# Reading a nanobody's interface with an ABM domain protein

A lysine on one of the target's helices meets the starting nanobody in two ways: aromatic rings lie against it, and polar side chains hydrogen-bond to it. The target is an ABM domain-containing protein from Bacteroidota, and the sequence may be just one domain of it.

Target sequence: MFVRLTFLTIQSKDAEKMKRIYIDKITPVVKAQKGNVGIRLLEPVKGENPEYVSLTEWQTAADAEAYEASGTYRQLVDSLKDMYTAKPVLKTYNVVESKVAITP

Starting nanobody: DVQLVESGGGLVQAGGSLGLSCAASGTIGDDYYVGWYRQAPGKQREMVATSTPSGITIYADSAKGRFTISRDNAKNTVYLQMNSLKPEDTAVYYCNYFDPEILDERGDYWGQGTQVTVSS

Computed backbone of the complex, before any changes:
Amino acid sequence: MFVRLTFLTIQSKDAEKMKRIYIDKITPVVKAQKGNVGIRLLEPVKGENPEYVSLTEWQTAADAEAYEASGTYRQLVDSLKDMYTAKPVLKTYNVVESKVAITP
Amino acid sequence: DVQLVESGGGLVQAGGSLGLSCAASGTIGDDYYVGWYRQAPGKQREMVATSTPSGITIYADSAKGRFTISRDNAKNTVYLQMNSLKPEDTAVYYCNYFDPEILDERGDYWGQGTQVTVSS
């Protein structure tokens, strides 16, 4: 599992609009990319952290690389550009998996 | 209140082309997201193409290089040109208008759908 985090600093006046666009328009686009496993938006808890986090999960690093290389990631980031107070930051991760079986 | 009327669907052979259109009955400015979605039997509805208010166009991986979304704001109409069609493009195609300034479901409009069937 390969994970991409995009850190977004959004103008306060645009926060509700950004969240709606993310859920209704960005989410379907990302889900339509090969190898996408999941997508979620993380909002800051109560006012101390100005950053939202776009979290995307990918089957493989190659799928995530293709998503970026296609230009789709950049187009989605640019579609919100008027709402940013700072340039978005991308960080990438591998998931560290537990080997212990968990009984339901 | 906005009503959407899709047209242009039909039967086409693989490799062929179709143009879909979606006319809106209400005022649609350039402030809306417009898009095309599709749903094949037994599958979930998926995004095919989206045009942002600033004019950025974004496509599903399955549509890139083959499909083109465009809009004519004077006619309140959005189009999807589909070229190099494949049998896997067979689906009901829905147009969608979305007003990001309306913060509830009243800003989200869907057409009734038009069938596209691509024969091999």

Numbering is sequential along each chain and follows no antibody scheme; the lysine is the target's K25. Structures and outcomes are computed, not measured, with each mutation's effect inferred from the modelled interface. Each trial is compared with the running best, initially the starting nanobody.

## 1. What does T50->S do at a glancing contact?

The binder's T50, in CDR2, only grazes the target's V29. Removing its methyl group is predicted to diminish binding sharply, and the variant has no reliable modelled position on the target. So faint a contact does not explain this; the threonine may help shape the binder itself.

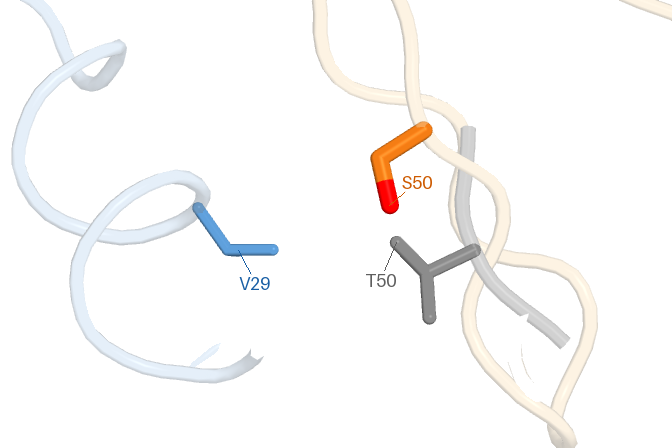
T50->S beside target V29, with the old side chain gray, the new one orange and target residues blue, as in all close-ups. Dashes in these pictures mark polar contacts in a single prediction; only those that persist from model to model count as bonds in the text.

## 2. How does F98->Q affect the CDR3 contact?

The binder's F98 rests against target R20, I21, D24 and K25. With glutamine, predicted binding is greatly reduced, and no dependable complex emerges. The ring probably covers I21 and the hydrocarbon stems of the charged residues in a way a flexible amide cannot.

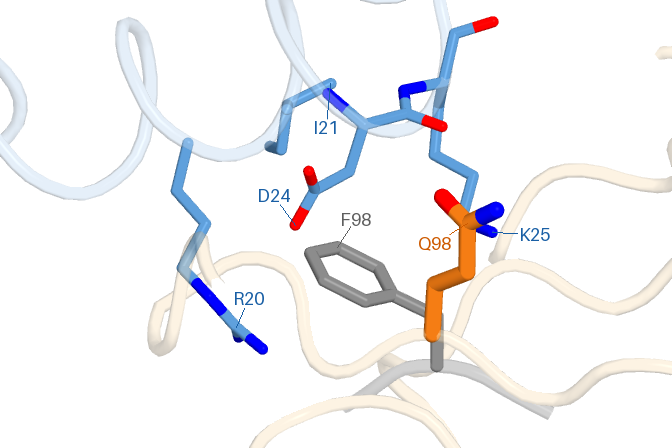
F98->Q laid onto the earlier design's pose, with target R20, I21, D24 and K25.

## 3. What happens with F98->Q/E101->S?

This pairs the same ring replacement with a change to the binder's E101, which forms a salt bridge with target K17. The variant is expected to be a far weaker binder, again with an uncertain placement. Since F98->Q does this alone, the serine's own effect is unknown.

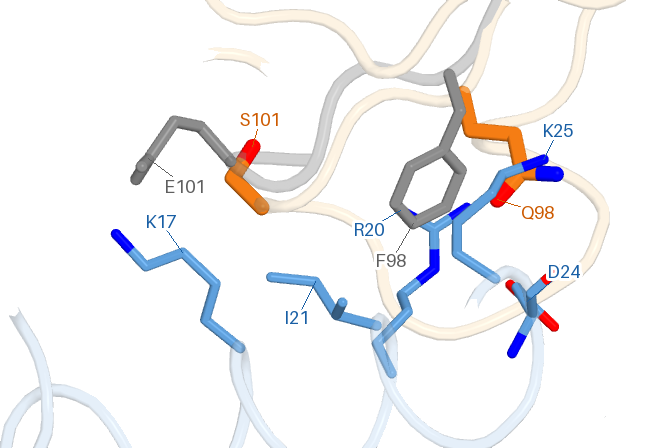
F98->Q/E101->S laid onto the earlier design's pose, with target K17, R20, I21, D24 and K25.

## 4. What comes of Y33->F/D108->N?

The binder's Y33, in CDR1, lies against target I21 and K25, while D108 in CDR3 skims R20 and K25. Predicted binding is improved, and both mutations enter the running best.

F33 keeps the tyrosine's contacts, and N108 hydrogen-bonds to target D24. The binder's M47 also reaches target A32, although the backbones of D99 and I102 lose their hydrogen bonds to target R20. A neutral amide plausibly suits D24 better than another acid, but neither mutation is tested alone.

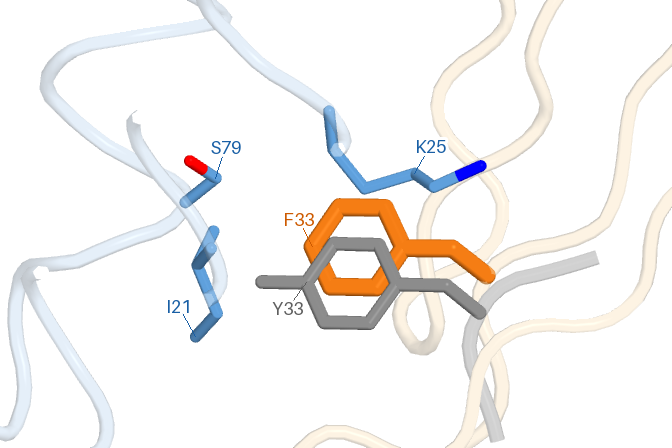
Y33->F with target I21, K25 and S79.

## 5. How does the smaller side chain of F98->V fare?

Valine keeps the binder's position 98 nonpolar but removes the ring that spans target R20, I21, D24 and K25. Predicted binding falls steeply, with no trustworthy arrangement of the pair. Hydrophobicity alone seems insufficient; reach and a flat face probably matter too.

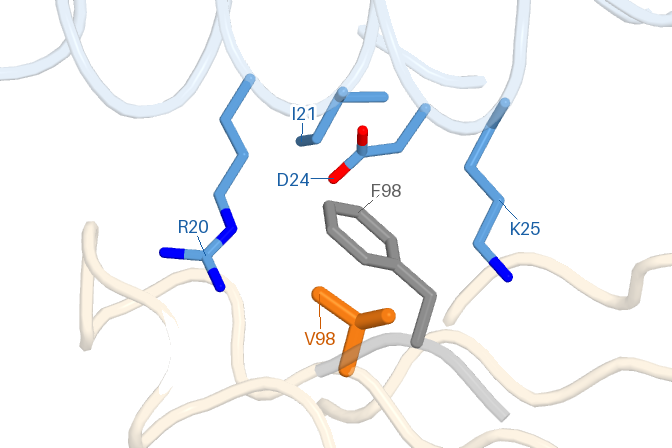
F98->V with target R20, I21, D24 and K25.

## 6. What does shortening an acid with E101->D do?

The binder's E101 both leans on target K17 and pairs with its charge. With aspartate, predicted binding is essentially unchanged, so the running best keeps E101. D101 gives up the packing but retains the salt bridge, suggesting that the flexible lysine accommodates either length.

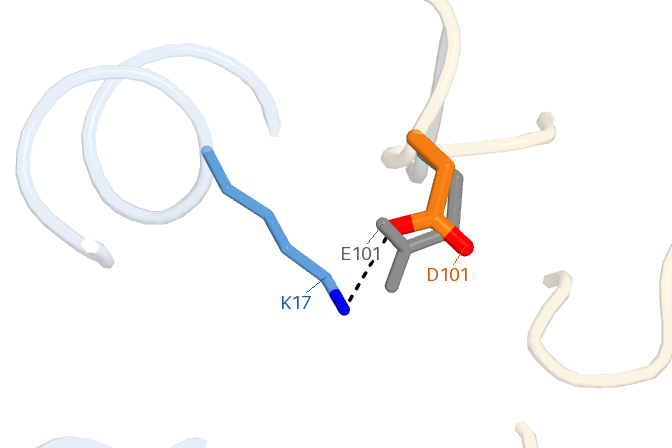
E101->D with target K17.

## 7. What follows when I58->F puts a ring in CDR2?

The binder's I58 sits against target V29, Q75 and L76. The mutation is predicted to boost binding greatly, and it joins the running best. F58 keeps those partners and adds target T72, so the ring probably fills this largely nonpolar patch more completely.

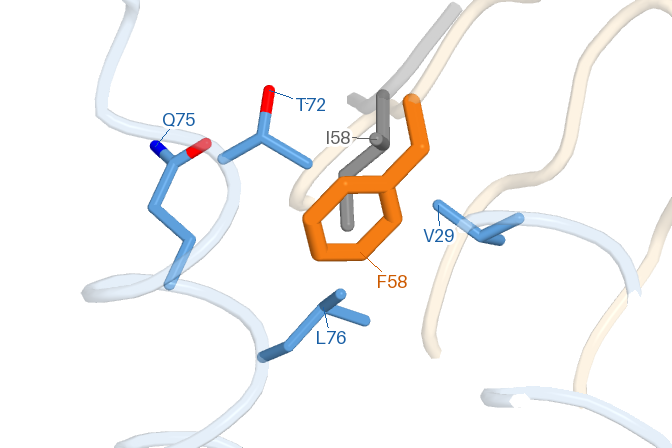
I58->F with target V29, T72, Q75 and L76.

## 8. What is the effect of Y59->L?

The binder's Y59, in CDR2, makes a backbone hydrogen bond to Q33 in a target loop. Leucine leaves predicted binding about level and is not kept. That bond survives, as suits a contact needing no particular ring, though the binder's D61 loses its hydrogen bond to the backbone of target K34.

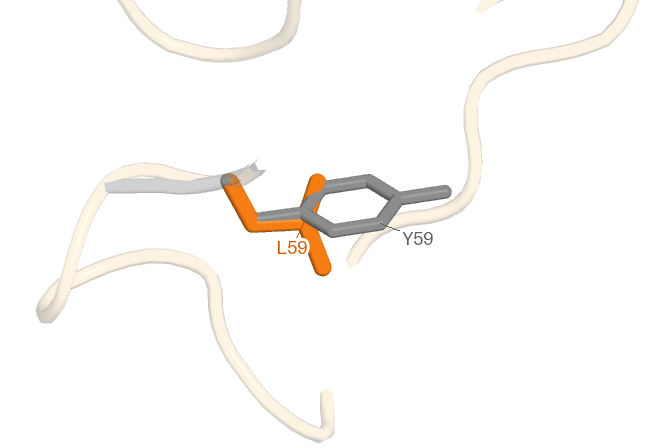
Y59->L, with no target residue close enough to be drawn.

## 9. Where does F33->Y/F58->V lead?

The binder's F33 touches target I21 and K25, and F58 touches V29, T72, Q75 and L76. This variant is expected to be a weaker binder and is set aside.

Both replacements keep the same partners. The binder's I56 even gains target D78 and S79, and T57 gains a backbone hydrogen bond to target Q75. The contacts therefore do not explain the decline; valine may fill the patch less well, but the restored hydroxyl could also contribute.

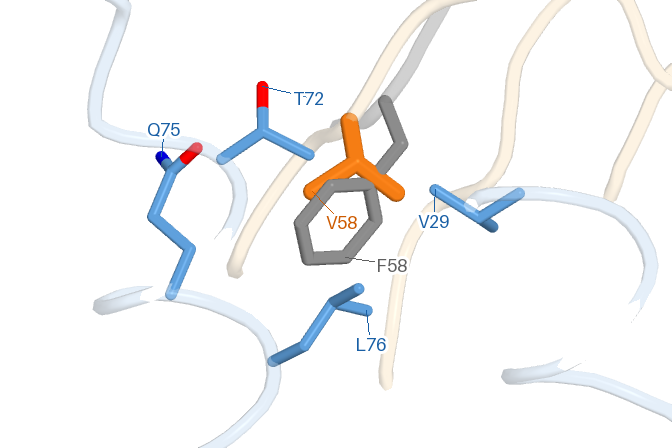
F58->V with target V29, T72, Q75 and L76.

## 10. How does T57->S/P100->V play out?

The binder's T57 brushes target Q75, and P100 in CDR3 rests on K17 and I21. Predicted binding hardly moves, and neither mutation is carried forward.

S57 has no consistent contact, while V100 keeps proline's partners. The binder's I102 regains its backbone hydrogen bond to target R20, but packing is lost between F98 and target I21, E101 and target K17, and L103 and target E16. These shifts may offset one another.

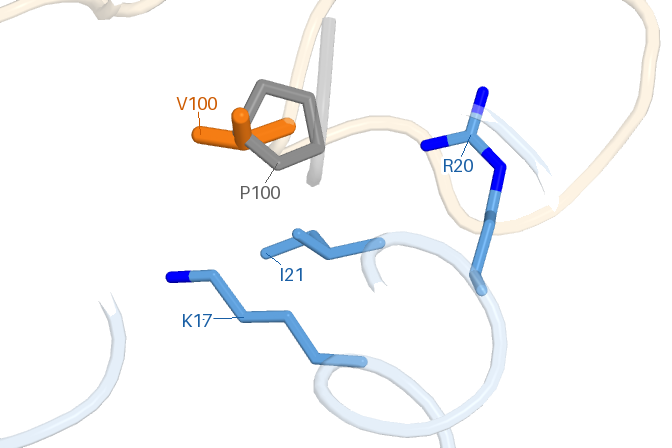
P100->V with target K17, R20 and I21.

## 11. What does moving a branch with I56->L do?

The binder's I56, in CDR2, lies against target Q75. Predicted binding is about the same with leucine, so isoleucine stays. L56 only skims target Q75 and S79, which suggests that close packing here contributes little.

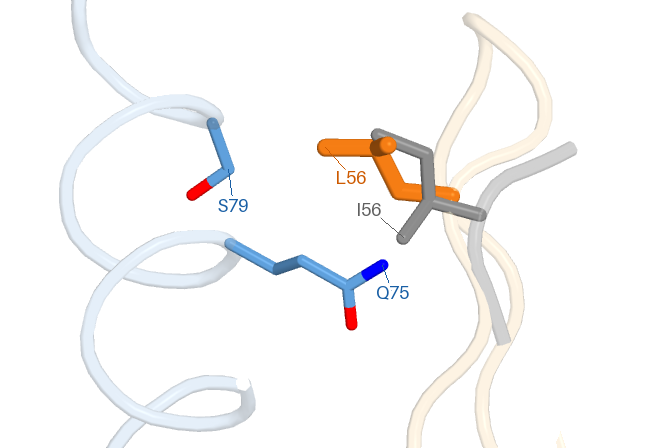
I56->L with target Q75 and S79.

## 12. How is the charge of F98->E received?

An acid replaces the binder's ring beside target R20, I21, D24 and K25. It is predicted to diminish binding severely, leaving no credible docked structure. Despite the nearby positive charges, glutamate probably cannot replace the nonpolar cover, and target D24 may repel it.

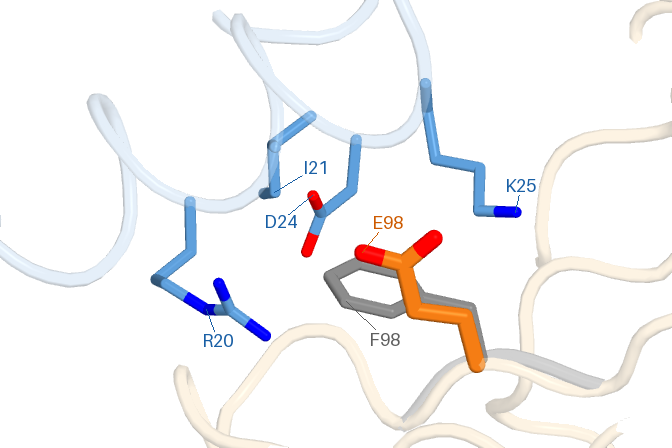
F98->E laid onto the earlier design's pose, with target R20, I21, D24 and K25.

## 13. What about a different ring, F98->H?

Histidine offers a smaller, polar ring where the binder's F98 meets target R20, I21, D24 and K25. The result is expected to be a much weaker binder.

H98 hydrogen-bonds to target D24 and lies against D24 and K25, but no longer covers R20 or I21. The binder also loses hydrogen bonds from Y37 to target K25 and from the D104 backbone to target R20. As with the other replacements, a broad nonpolar face seems to be what is missing.

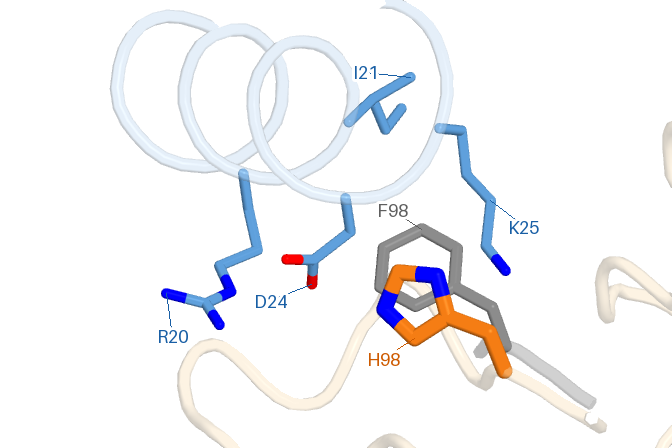
F98->H with target R20, I21, D24 and K25.

## 14. What results from F58->L/Y59->F?

The binder's F58 covers target V29, T72, Q75 and L76, next to the backbone bond from Y59 to target Q33. Predicted binding is practically unchanged, and the running best stands.

L58 loses T72 but holds the other partners, and F59 preserves the backbone bond. New hydrogen bonds join the binder's T57 backbone to target Q75 and its K64 to target S70, perhaps compensating for the smaller side chain.

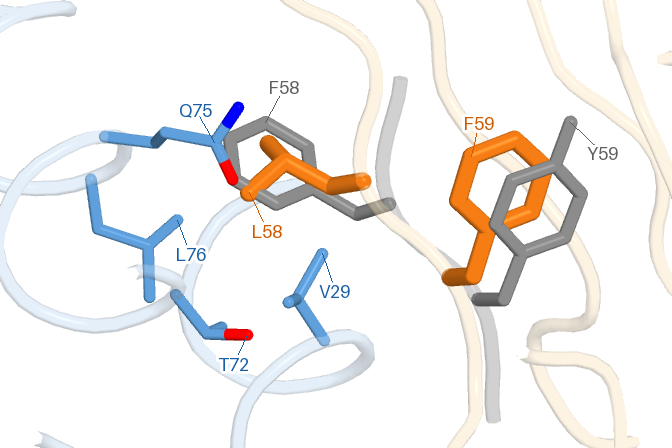
F58->L/Y59->F with target V29, T72, Q75 and L76.

## 15. What does Y59->I/E105->N bring?

The binder's Y59 has its backbone bond to target Q33, while E105 in CDR3 only just reaches R20. Predicted binding is reduced, and the pair is dropped.

I59 merely grazes Q33, and N105 has no lasting contact. Isoleucine's branch next to the backbone may disturb a bond that leucine and phenylalanine preserve, or the lost charge near R20 may matter.

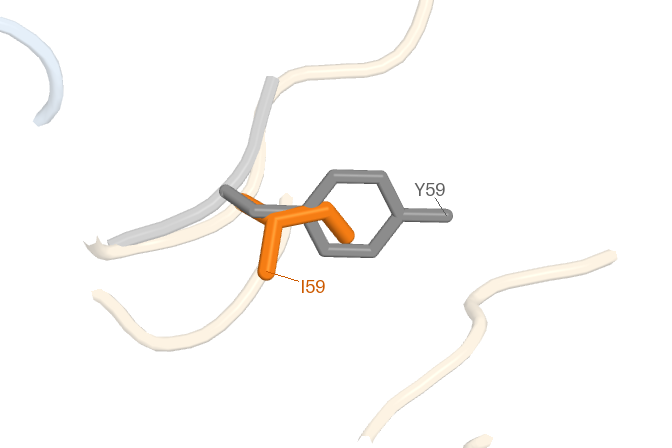
Y59->I, with no target residue close enough to be drawn.

## 16. How do T50->S/F58->H act together?

The binder's T50 lightly touches target V29, which F58 covers along with T72, Q75 and L76. Predicted binding drops a long way.

S50 still grazes V29. H58 packs against V29 and hydrogen-bonds to Q75 but leaves T72 and L76. The binder's Y37 loses its bond to target K25, while the I102 backbone gains one to target R20. A polar ring may suit the patch poorly, but T50->S alone already causes a large predicted loss in trial 1.

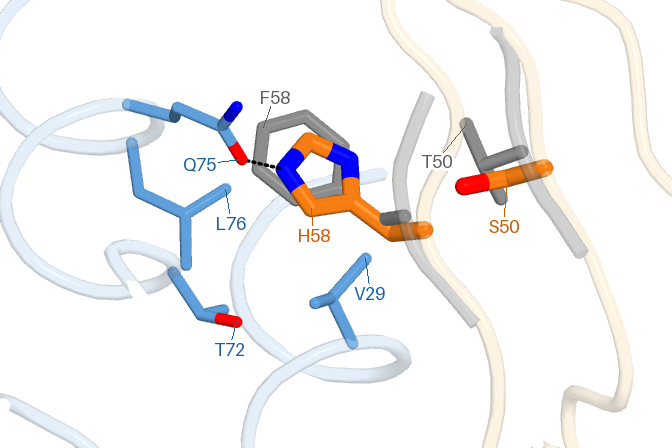
F58->H/T50->S with target V29, T72, Q75 and L76.

## 17. What happens as F58->Y/Y59->W enlarges neighboring rings?

The binder's F58 lies on target V29, T72, Q75 and L76, and Y59 bonds through its backbone to Q33. The pair is predicted to diminish binding greatly, and the complex cannot be placed with confidence. A buried hydroxyl or a crowded tryptophan could be responsible; this trial cannot separate them.

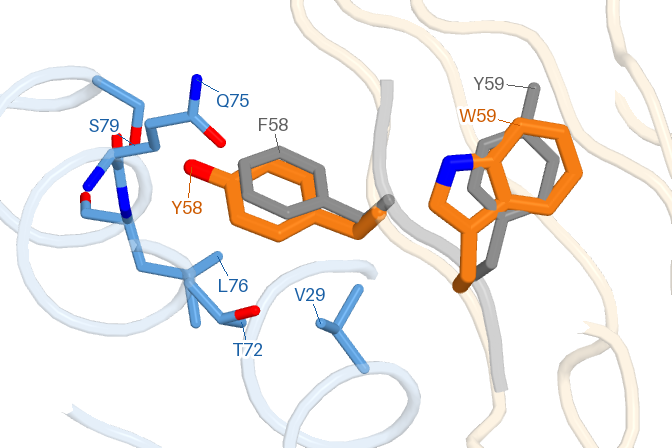
F58->Y/Y59->W laid onto the earlier design's pose, with target V29, T72, Q75, L76 and S79.

## What does this target want from a binder?

The overall best design, from trial 7, carries Y33->F/I58->F/D108->N. It has a confidently modelled interface and is expected to be a far stronger binder than the start.

Final nanobody: DVQLVESGGGLVQAGGSLGLSCAASGTIGDDYFVGWYRQAPGKQREMVATSTPSGITFYADSAKGRFTISRDNAKNTVYLQMNSLKPEDTAVYYCNYFDPEILDERGNYWGQGTQVTVSS

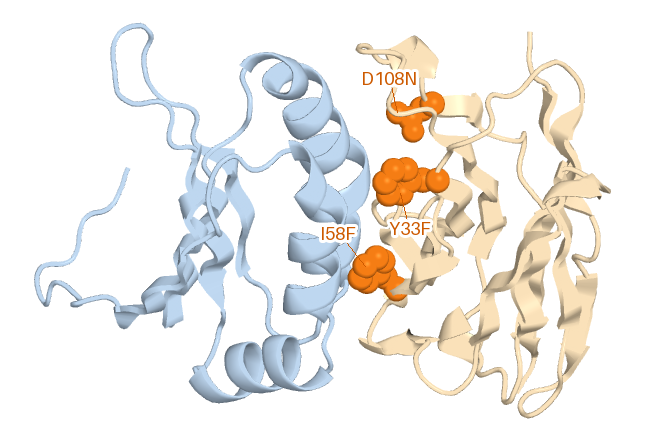
The final complex, with the target pale blue, the binder pale orange and side chains that differ from the start as orange spheres.

The predictions favor two nonpolar anchors on the binder. F98 covers the target's R20, I21, D24 and K25, and none of the replacements tried comes close. F58 covers the target's V29, T72, Q75 and L76, where leucine also serves, at least alongside F59.

Around these anchors, the favored design has F33 against target I21 and K25 and the amide of N108 facing target D24, a pair supported only together. Either acid at binder position 101 pairs with target K17. The binder's Y37 and N96 hydrogen-bond to target K25, and M47 covers target P28, V29 and A32, though these positions are untested. Binder position 59 accepts tyrosine, leucine or phenylalanine in variants that keep its backbone bond to target Q33.

The predictions argue against smaller or polar side chains at binder position 98, and against serine at 50 despite its faint contact. More tentatively, since they appear only in combinations, they disfavor valine or polar rings at 58 and isoleucine or tryptophan at 59.